# Editing a minibinder against a LysR family regulator

The starting design is a 73-residue helical minibinder with no well-defined predicted position on its target, a LysR family transcriptional regulator from the PVC group (possibly a single domain of it).

Target sequence: MLQMTTTLSEVKPKCKLWLTSQTRQSPFGDGKWRLLKAIDQTGSLKAATELLGISYRKAWGDLKNVQTLLGADLIEKHRGGKQGGTTCLTPLGKKWLDAYTNFRSDIDTAMTTAYDKHIKELNTN

Starting binder: MSLIEIIKKLVELIKELYEKNPELKNTYEFAKFEAEDFLEKYEKNGNKISEKELIDFLLFLIDVYEYFKSKMQ

In silico complex, binder last:
């Protein structure tokens, strides 16, 4: 049995996704989705940048670009507890995070289905 | 002028721009809180903050400043 047959049984399809518009060169996509998710999870831009391995400048640029495209803010500061405020998603930011998460999930399912239908049989064990 | 002194001055300039255009409140609140957190960290742990980290934060504030300027009439 060839070693490649065993390796191919572990192969999974993967894709990068993004949305674009006629007026923007910096579309919303997987990168900005991960940034919003990290902010939502950590409550901190700094912690989100550390989690994702990106700079403050990169994170701000991404947020500014998508907020400009949408014409509305996606993050805000809320004062919480005695240790200063937290960075939270606005209601619109939460809607985008949830919507894109579902979009990504549907695409991943479709991608897996297409892989199983057209590619997986090449990897018969 | 040190990088931390430049950072402090830039925060004040952003505040001045905000006062002239208060509709950018959410962006200002974000930049203000991030700068306060950064400066607090520097005062407590300044010898552990790298020049690269200072430069990265400075560049972030410059981008915020330019964003405010771009929204002025």
């Amino acid at each position: 049995m060839l070693q490649m047959t065993t390796t191919l049984s572990e192969v999974k399809p993967k894709c990068k996704l993004w949305l674009t518009s006629q007026t923007r060169q910096s579309p919303f996509g997987d990168g900005k989705w991960r940034l919003l998710k990290a902010i939502d999870q950590t409550g901190s831009l700094k912690a989100a940048t550390e989690l994702l391995g990106i700079s403050y400048r990169k994170a701000w640029g991404d947020l500014k670009n998508v907020q400009t495209l949408l014409g509305a803010d996606l993050i805000e500061k809320h004062r919480g507890g005695k240790q200063g405020g937290t960075t939270c998603l606005t209601p619109l930011g939460k809607k985008w995070l949830d919507a894109y998460t579902n979009f990504r999930s549907d695409i991943d399912t479709a991608m897996t289905t297409a892989y199983d239908k057209h590619i997986k049989e090449l990897n018969t064990n | 002028m040190s990088l931390i002194e430049i950072i402090k001055k830039l925060v004040e300039l952003i505040k001045e721009l905000y006062e002239k255009n208060p509709e950018l409140k959410n962006t200002y609140e974000f930049a203000k809180f991030e700068a306060e957190d950064f400066l607090e960290k520097y005062e407590k742990n300044g010898n552990k903050i790298s020049e690269k980290e200072l430069i990265d934060f400075l560049l972030f504030l410059i981008d915020v400043y330019e964003y405010f300027k771009s929204k002025m009439q």

All structures and outcomes here are computed predictions, unverified by measurement. Each variant edits the best binder so far, called the reference.

## Phe60Asp

With Phe60Asp, the binder is predicted to bind less tightly. Helix 3 trades an aromatic ring for a charge, possibly losing useful hydrophobic surface, but neither version docks clearly enough to tell.

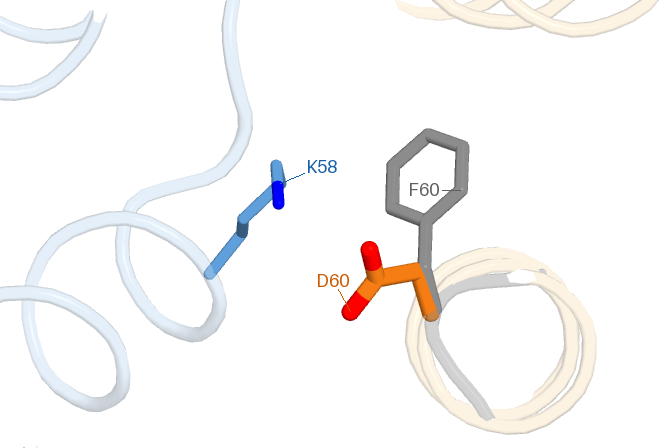
Phe60Asp near target Lys58, with the old binder laid onto the new pose; the old side chain is gray, the new one orange and target residues blue. Each close-up shows one of several predicted models, with close polar atoms joined by dashes; the text follows the consensus of the predictions, so the two can differ.

## Leu59Tyr

For Leu59Tyr, predicted binding is about unchanged. A larger, aromatic side chain on helix 3 leaves the placement unresolved, and the edit is not kept.

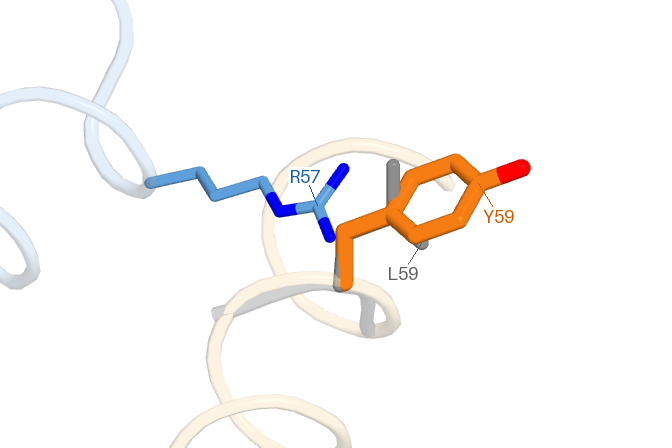
Leu59Tyr beside target Arg57.

## Asn26Phe

Given Asn26Phe, the binder is expected to bind less strongly. Helix 2 loses a hydrogen-bonding amide, though without a reliable pose there is no particular contact to blame.

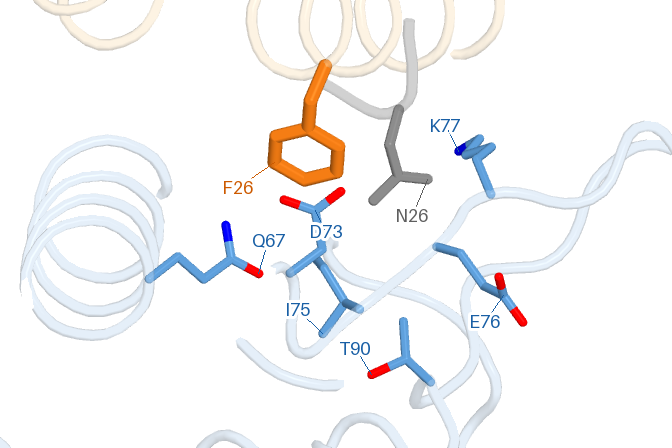
Asn26Phe with target Asp73, Ile75 and Glu76.

## Asp63Ile

Asp63Ile seems to diminish predicted affinity. Removing an acid from helix 3 may cost an electrostatic attraction, but both placements are uncertain.

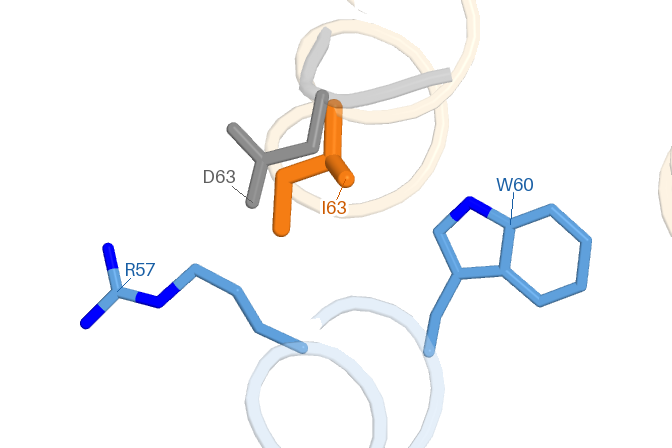
Asp63Ile with target Arg57 and Trp60.

## Lys41Glu

Compared with the reference, Lys41Glu shows a large gain in predicted affinity and is carried forward. The binder now has a defined pose, yet Glu41, on helix 2, makes no consistent target contact. The charge reversal may suit a target face rich in lysine and arginine.

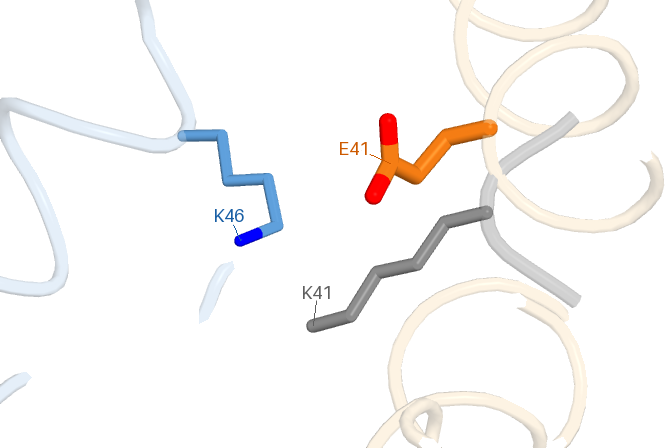
Lys41Glu with target Lys46.

## Val64Leu

With Val64Leu, the modelled binder holds far less tightly. Val64, on helix 3, rests against target Trp60, whereas the leucine version has no dependable pose. There may be little room for a longer side chain.

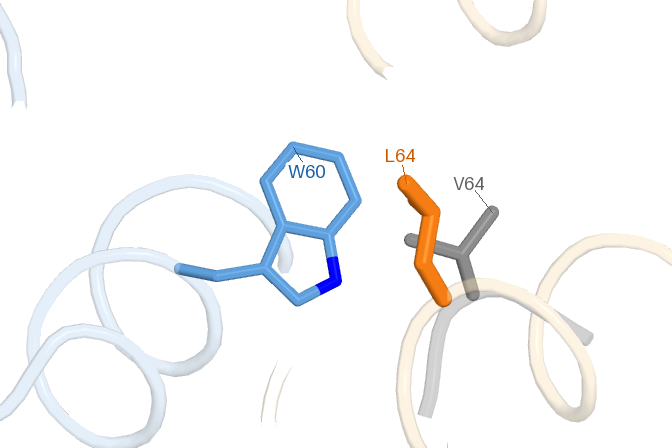
Val64Leu beside target Trp60.

## Phe30Leu

For Phe30Leu, predicted binding deteriorates. Leucine on helix 2 still reaches target Leu45, Trp60, Ile75 and Lys77, but its neighbours shift: binder Phe33 loses target His78 and Arg79, and binder Glu34 packs against target Leu45 instead of Lys77. The ring probably helps seat this helix.

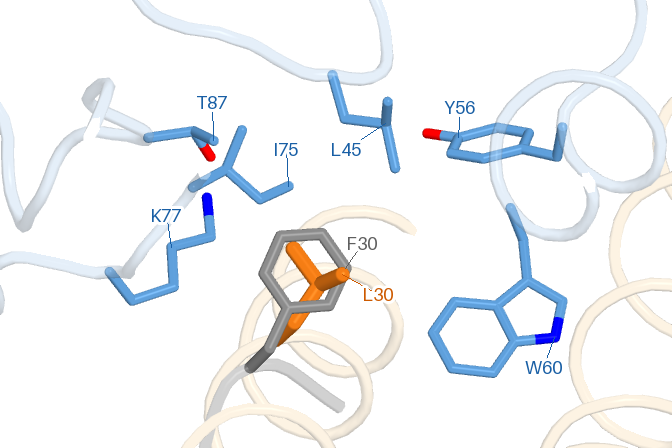
Phe30Leu among target Leu45, Trp60, Ile75 and Lys77.

## Glu36Trp/Phe60Met/Val64Phe

Given Glu36Trp/Phe60Met/Val64Phe, the binder is expected to bind much less strongly. Trp36 replaces a salt bridge to target Arg79 with packing, Met60 adds target Arg57, and Phe64 stays against target Trp60. Binder Phe30 loses that tryptophan, while binder Glu34 moves from target Tyr56 to Leu45 and Thr87. The lost charge pair and added bulk are both plausible causes.

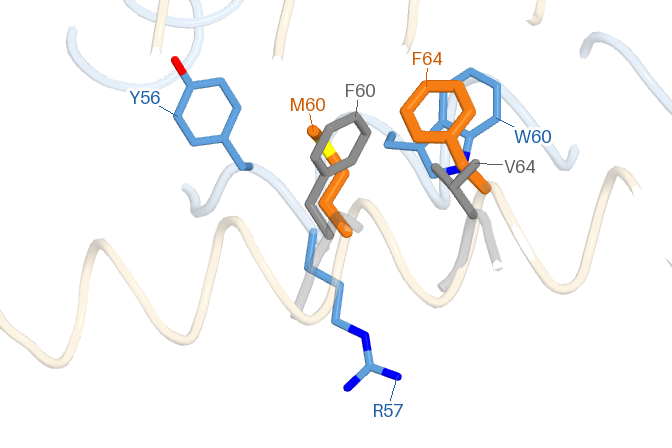
Phe60Met and Val64Phe with target Tyr56, Arg57 and Trp60.

## Asp56Asn

Asp56Asn sharply diminishes computed affinity. Binder Asp56, on helix 3, lies against target Ser55 and Tyr56 and hydrogen-bonds to the backbone of target Tyr56 and Arg57. Asparagine is similar in size, yet the pose becomes uncertain, suggesting that the charge matters. Carboxylates suit the exposed backbone NH groups at the start of a helix.

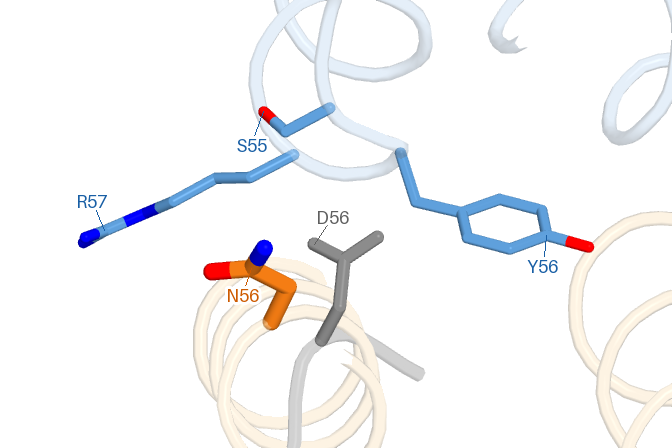
Asp56Asn with target Ser55, Tyr56 and Arg57.

## Phe30Lys/Phe57Leu/Asp63Glu

Against the reference, Phe30Lys/Phe57Leu/Asp63Glu shows a large predicted loss of affinity. No clear pose survives. The edits put a charge in Phe30's largely hydrophobic site, remove a ring from beside target Tyr56, and lengthen the acid paired with target Arg57. Their effects cannot be separated.

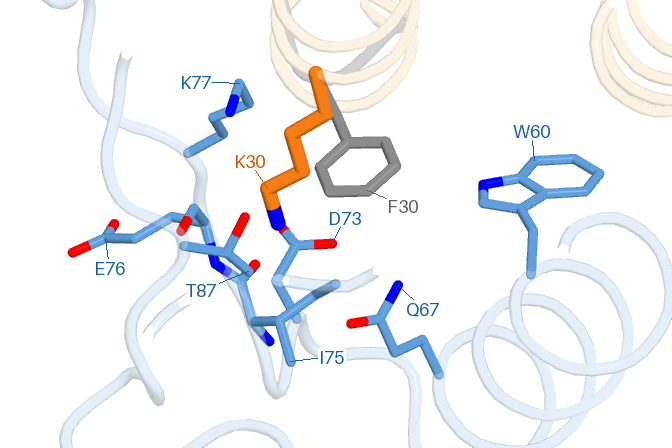
Phe30Lys near target Trp60, Ile75 and Lys77, with the variant laid onto the earlier design's pose.

## Lys32Glu/Asp56Lys/Phe57Tyr

With Lys32Glu/Asp56Lys/Phe57Tyr, the binder is predicted to bind far less tightly, and its placement is unresolved. Glu32 could relieve repulsion from target Arg79, and Tyr57 keeps a ring, but Lys56 removes the acid that bonds to the target backbone. Given Asp56Asn, that edit is a likely contributor.

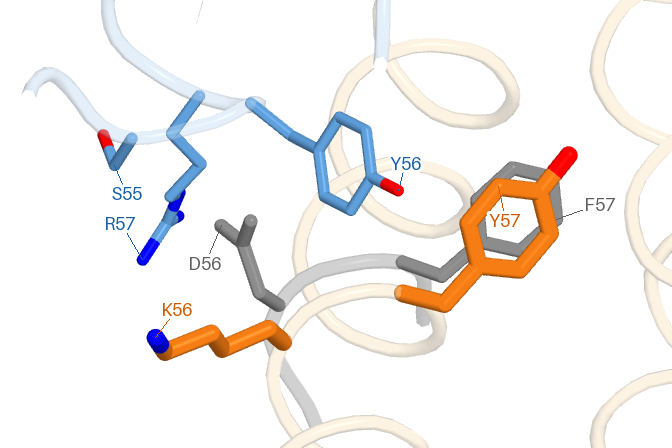
Asp56Lys and Phe57Tyr with target Ser55, Tyr56 and Arg57.

## Phe60Met

For Phe60Met alone, predicted binding improves, making this the reference. Methionine keeps the contacts with target Tyr56 and Trp60 and adds Arg57. Its flexible, nonpolar chain may fit better than a ring while preserving the hydrophobicity that aspartate lacks. The earlier triple's loss therefore probably involves Glu36Trp, Val64Phe or both.

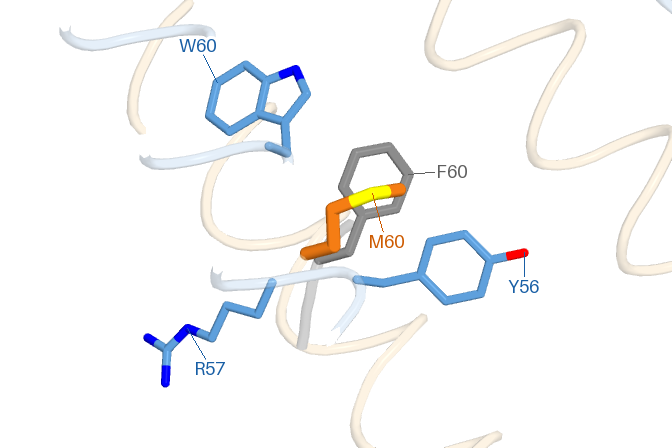
Phe60Met with target Tyr56, Arg57 and Trp60.

## Glu29Asp/Glu40Gln/Glu53Lys

Given Glu29Asp/Glu40Gln/Glu53Lys, the binder is expected to bind more strongly, and all three edits join the reference. On helix 2, Asp29 now grazes target Lys77, and Gln40 brushes target Lys82 as well as Gly81. On helix 3, position 53 swaps a glancing contact with target Lys46 for one with the oppositely charged Glu50. Such faint contacts do not explain the gain or single out an edit.

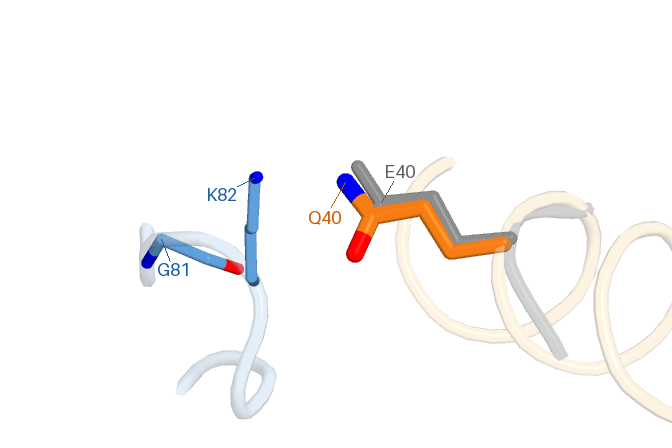
Glu40Gln with target Gly81 and Lys82.

## Tyr67Phe

Tyr67Phe seems to leave predicted affinity intact. Either ring on helix 3 lies against target Trp60 and Lys64, so the hydroxyl looks dispensable. The reference keeps tyrosine.

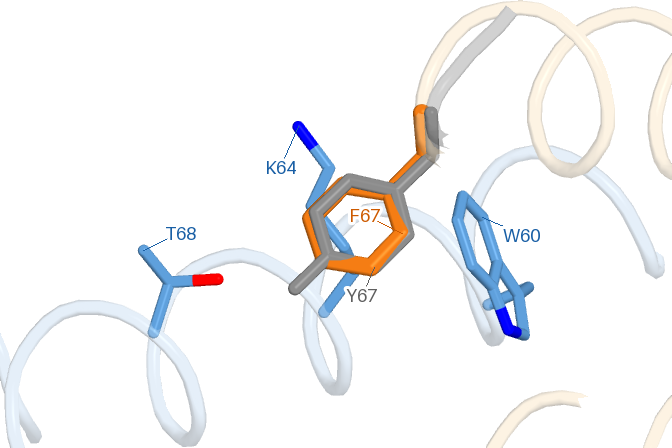
Tyr67Phe with target Trp60, Lys64 and Thr68.

## Phe33Lys

Relative to the reference, Phe33Lys shows a large loss of computed affinity. Phe33, on helix 2, lies along target Lys77, His78 and Arg79, while the lysine variant finds no reliable placement. It probably both sacrifices packing and repels this basic stretch.

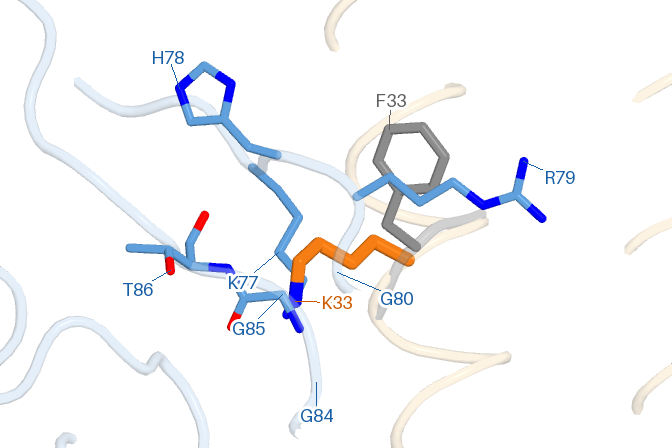
Phe33Lys near target Lys77, His78 and Arg79, with the variant laid onto the earlier design's pose.

## Asp56Pro

With Asp56Pro, the modelled binder holds less tightly. Proline touches only target Ser55 and cannot reproduce the hydrogen bonds to the target backbone, which likely accounts for the loss. Binder Glu34 also leaves target Leu45.

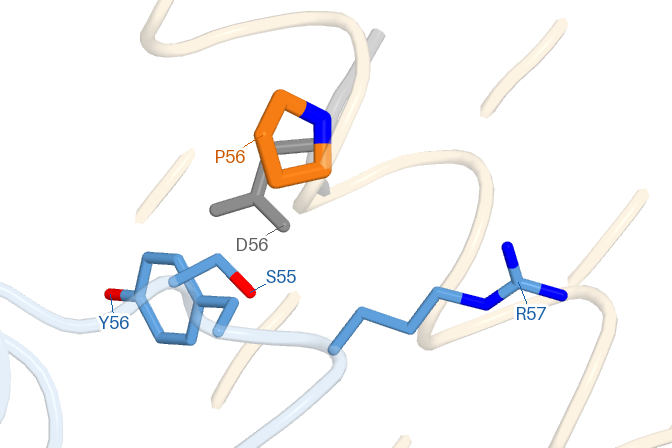
Asp56Pro with target Ser55, Tyr56 and Arg57.

## Phe30Ile/Gln40Lys/Tyr67Phe

For Phe30Ile/Gln40Lys/Tyr67Phe, predicted binding deteriorates greatly. Ile30 loses target Leu45 and Lys77 while gaining Glu76, Lys40 has no stable partner, and Phe67 loses target Trp60, which binder Thr27 now touches. Binder Phe33 leaves target His78 and Arg79, and binder Glu34 loses its salt bridge to target Lys77. The resemblance to Phe30Leu points toward position 30, without isolating it.

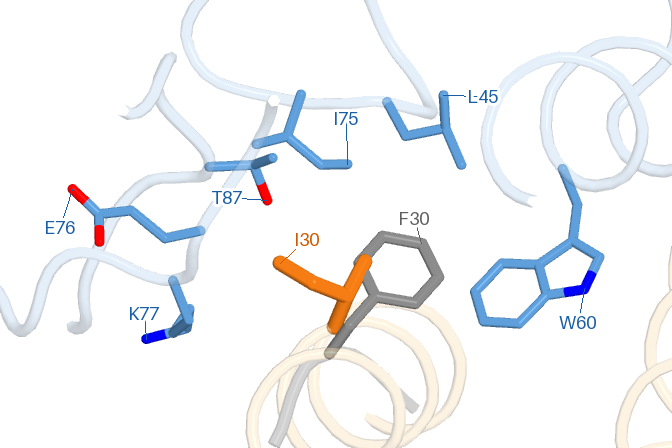
Phe30Ile among target Leu45, Trp60, Ile75, Glu76 and Lys77.

## Phe33Gln/Ile49Val/Tyr67Phe

Given Phe33Gln/Ile49Val/Tyr67Phe, the binder is expected to bind much less strongly. Gln33 retains only target Lys77, and binder Glu36 loses its salt bridge to target Arg79. Loop position 49 has no lasting target contact either way, and Phe67 keeps its partners, so the missing ring at 33 is the likeliest cause.

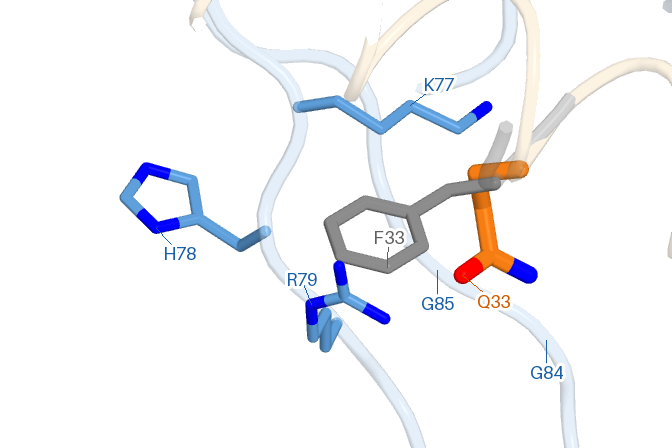
Phe33Gln with target Lys77, His78 and Arg79.

## Phe33Tyr

Phe33Tyr leaves computed affinity about the same and is not kept. The ring still meets target Lys77 and Arg79, though no longer His78. Binder Glu34 loses target Leu45, while binder Lys32 escapes the like charge of target Arg79, so small effects may cancel.

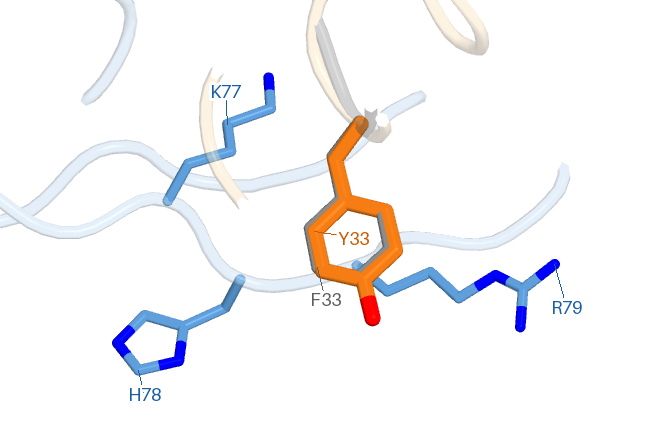
Phe33Tyr with target Lys77, His78 and Arg79.

## The resulting design

The best design carries Glu29Asp/Glu40Gln/Lys41Glu/Glu53Lys/Phe60Met. It has a confidently modelled interface and is predicted to bind far better than the start.

Final binder: MSLIEIIKKLVELIKELYEKNPELKNTYDFAKFEAEDFLQEYEKNGNKISEKKLIDFLLMLIDVYEYFKSKMQ

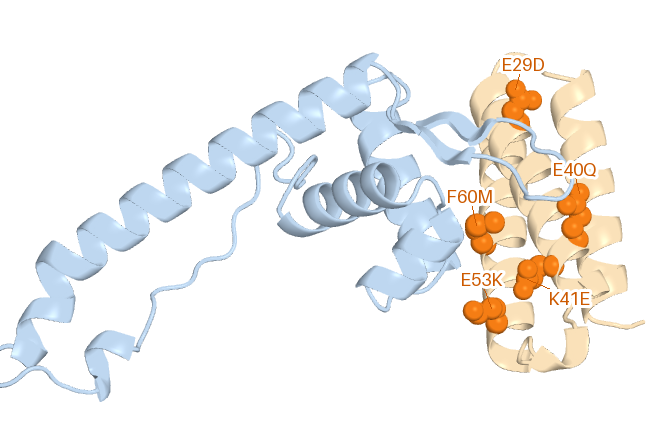
The final complex, with the target pale blue, the binder pale orange and side chains that differ from the start as orange spheres.

## What this target wants

On helix 2, the predictions favor aromatic rings surrounded by acids. Binder Phe30 sits among target Leu45, Trp60, Ile75 and Lys77, while phenylalanine or tyrosine at 33 lies along target Lys77 and Arg79. Binder Glu34 and Asp37 form salt bridges with that lysine, and Glu36 with that arginine. Binder Asn26 adds hydrogen bonds to target Asp73 and the Ile75 backbone.

On helix 3, they favor Asp56 for bonding to the target backbone and Asp63 for pairing with target Arg57. Target Trp60 is best covered by the binder's flexible Met60, compact Val64 and a ring at 67, while binder Phe38 and Phe57 meet target Tyr56. Outside the direct contacts, glutamate is strongly preferred to lysine at binder position 41.

The predictions argue against removing the binder's rings at 30 or 33, replacing Asp56, enlarging Val64, putting an acid at 60, or making 26 or 63 hydrophobic. Even edits as conservative as Asp56Asn and Val64Leu carry large predicted costs.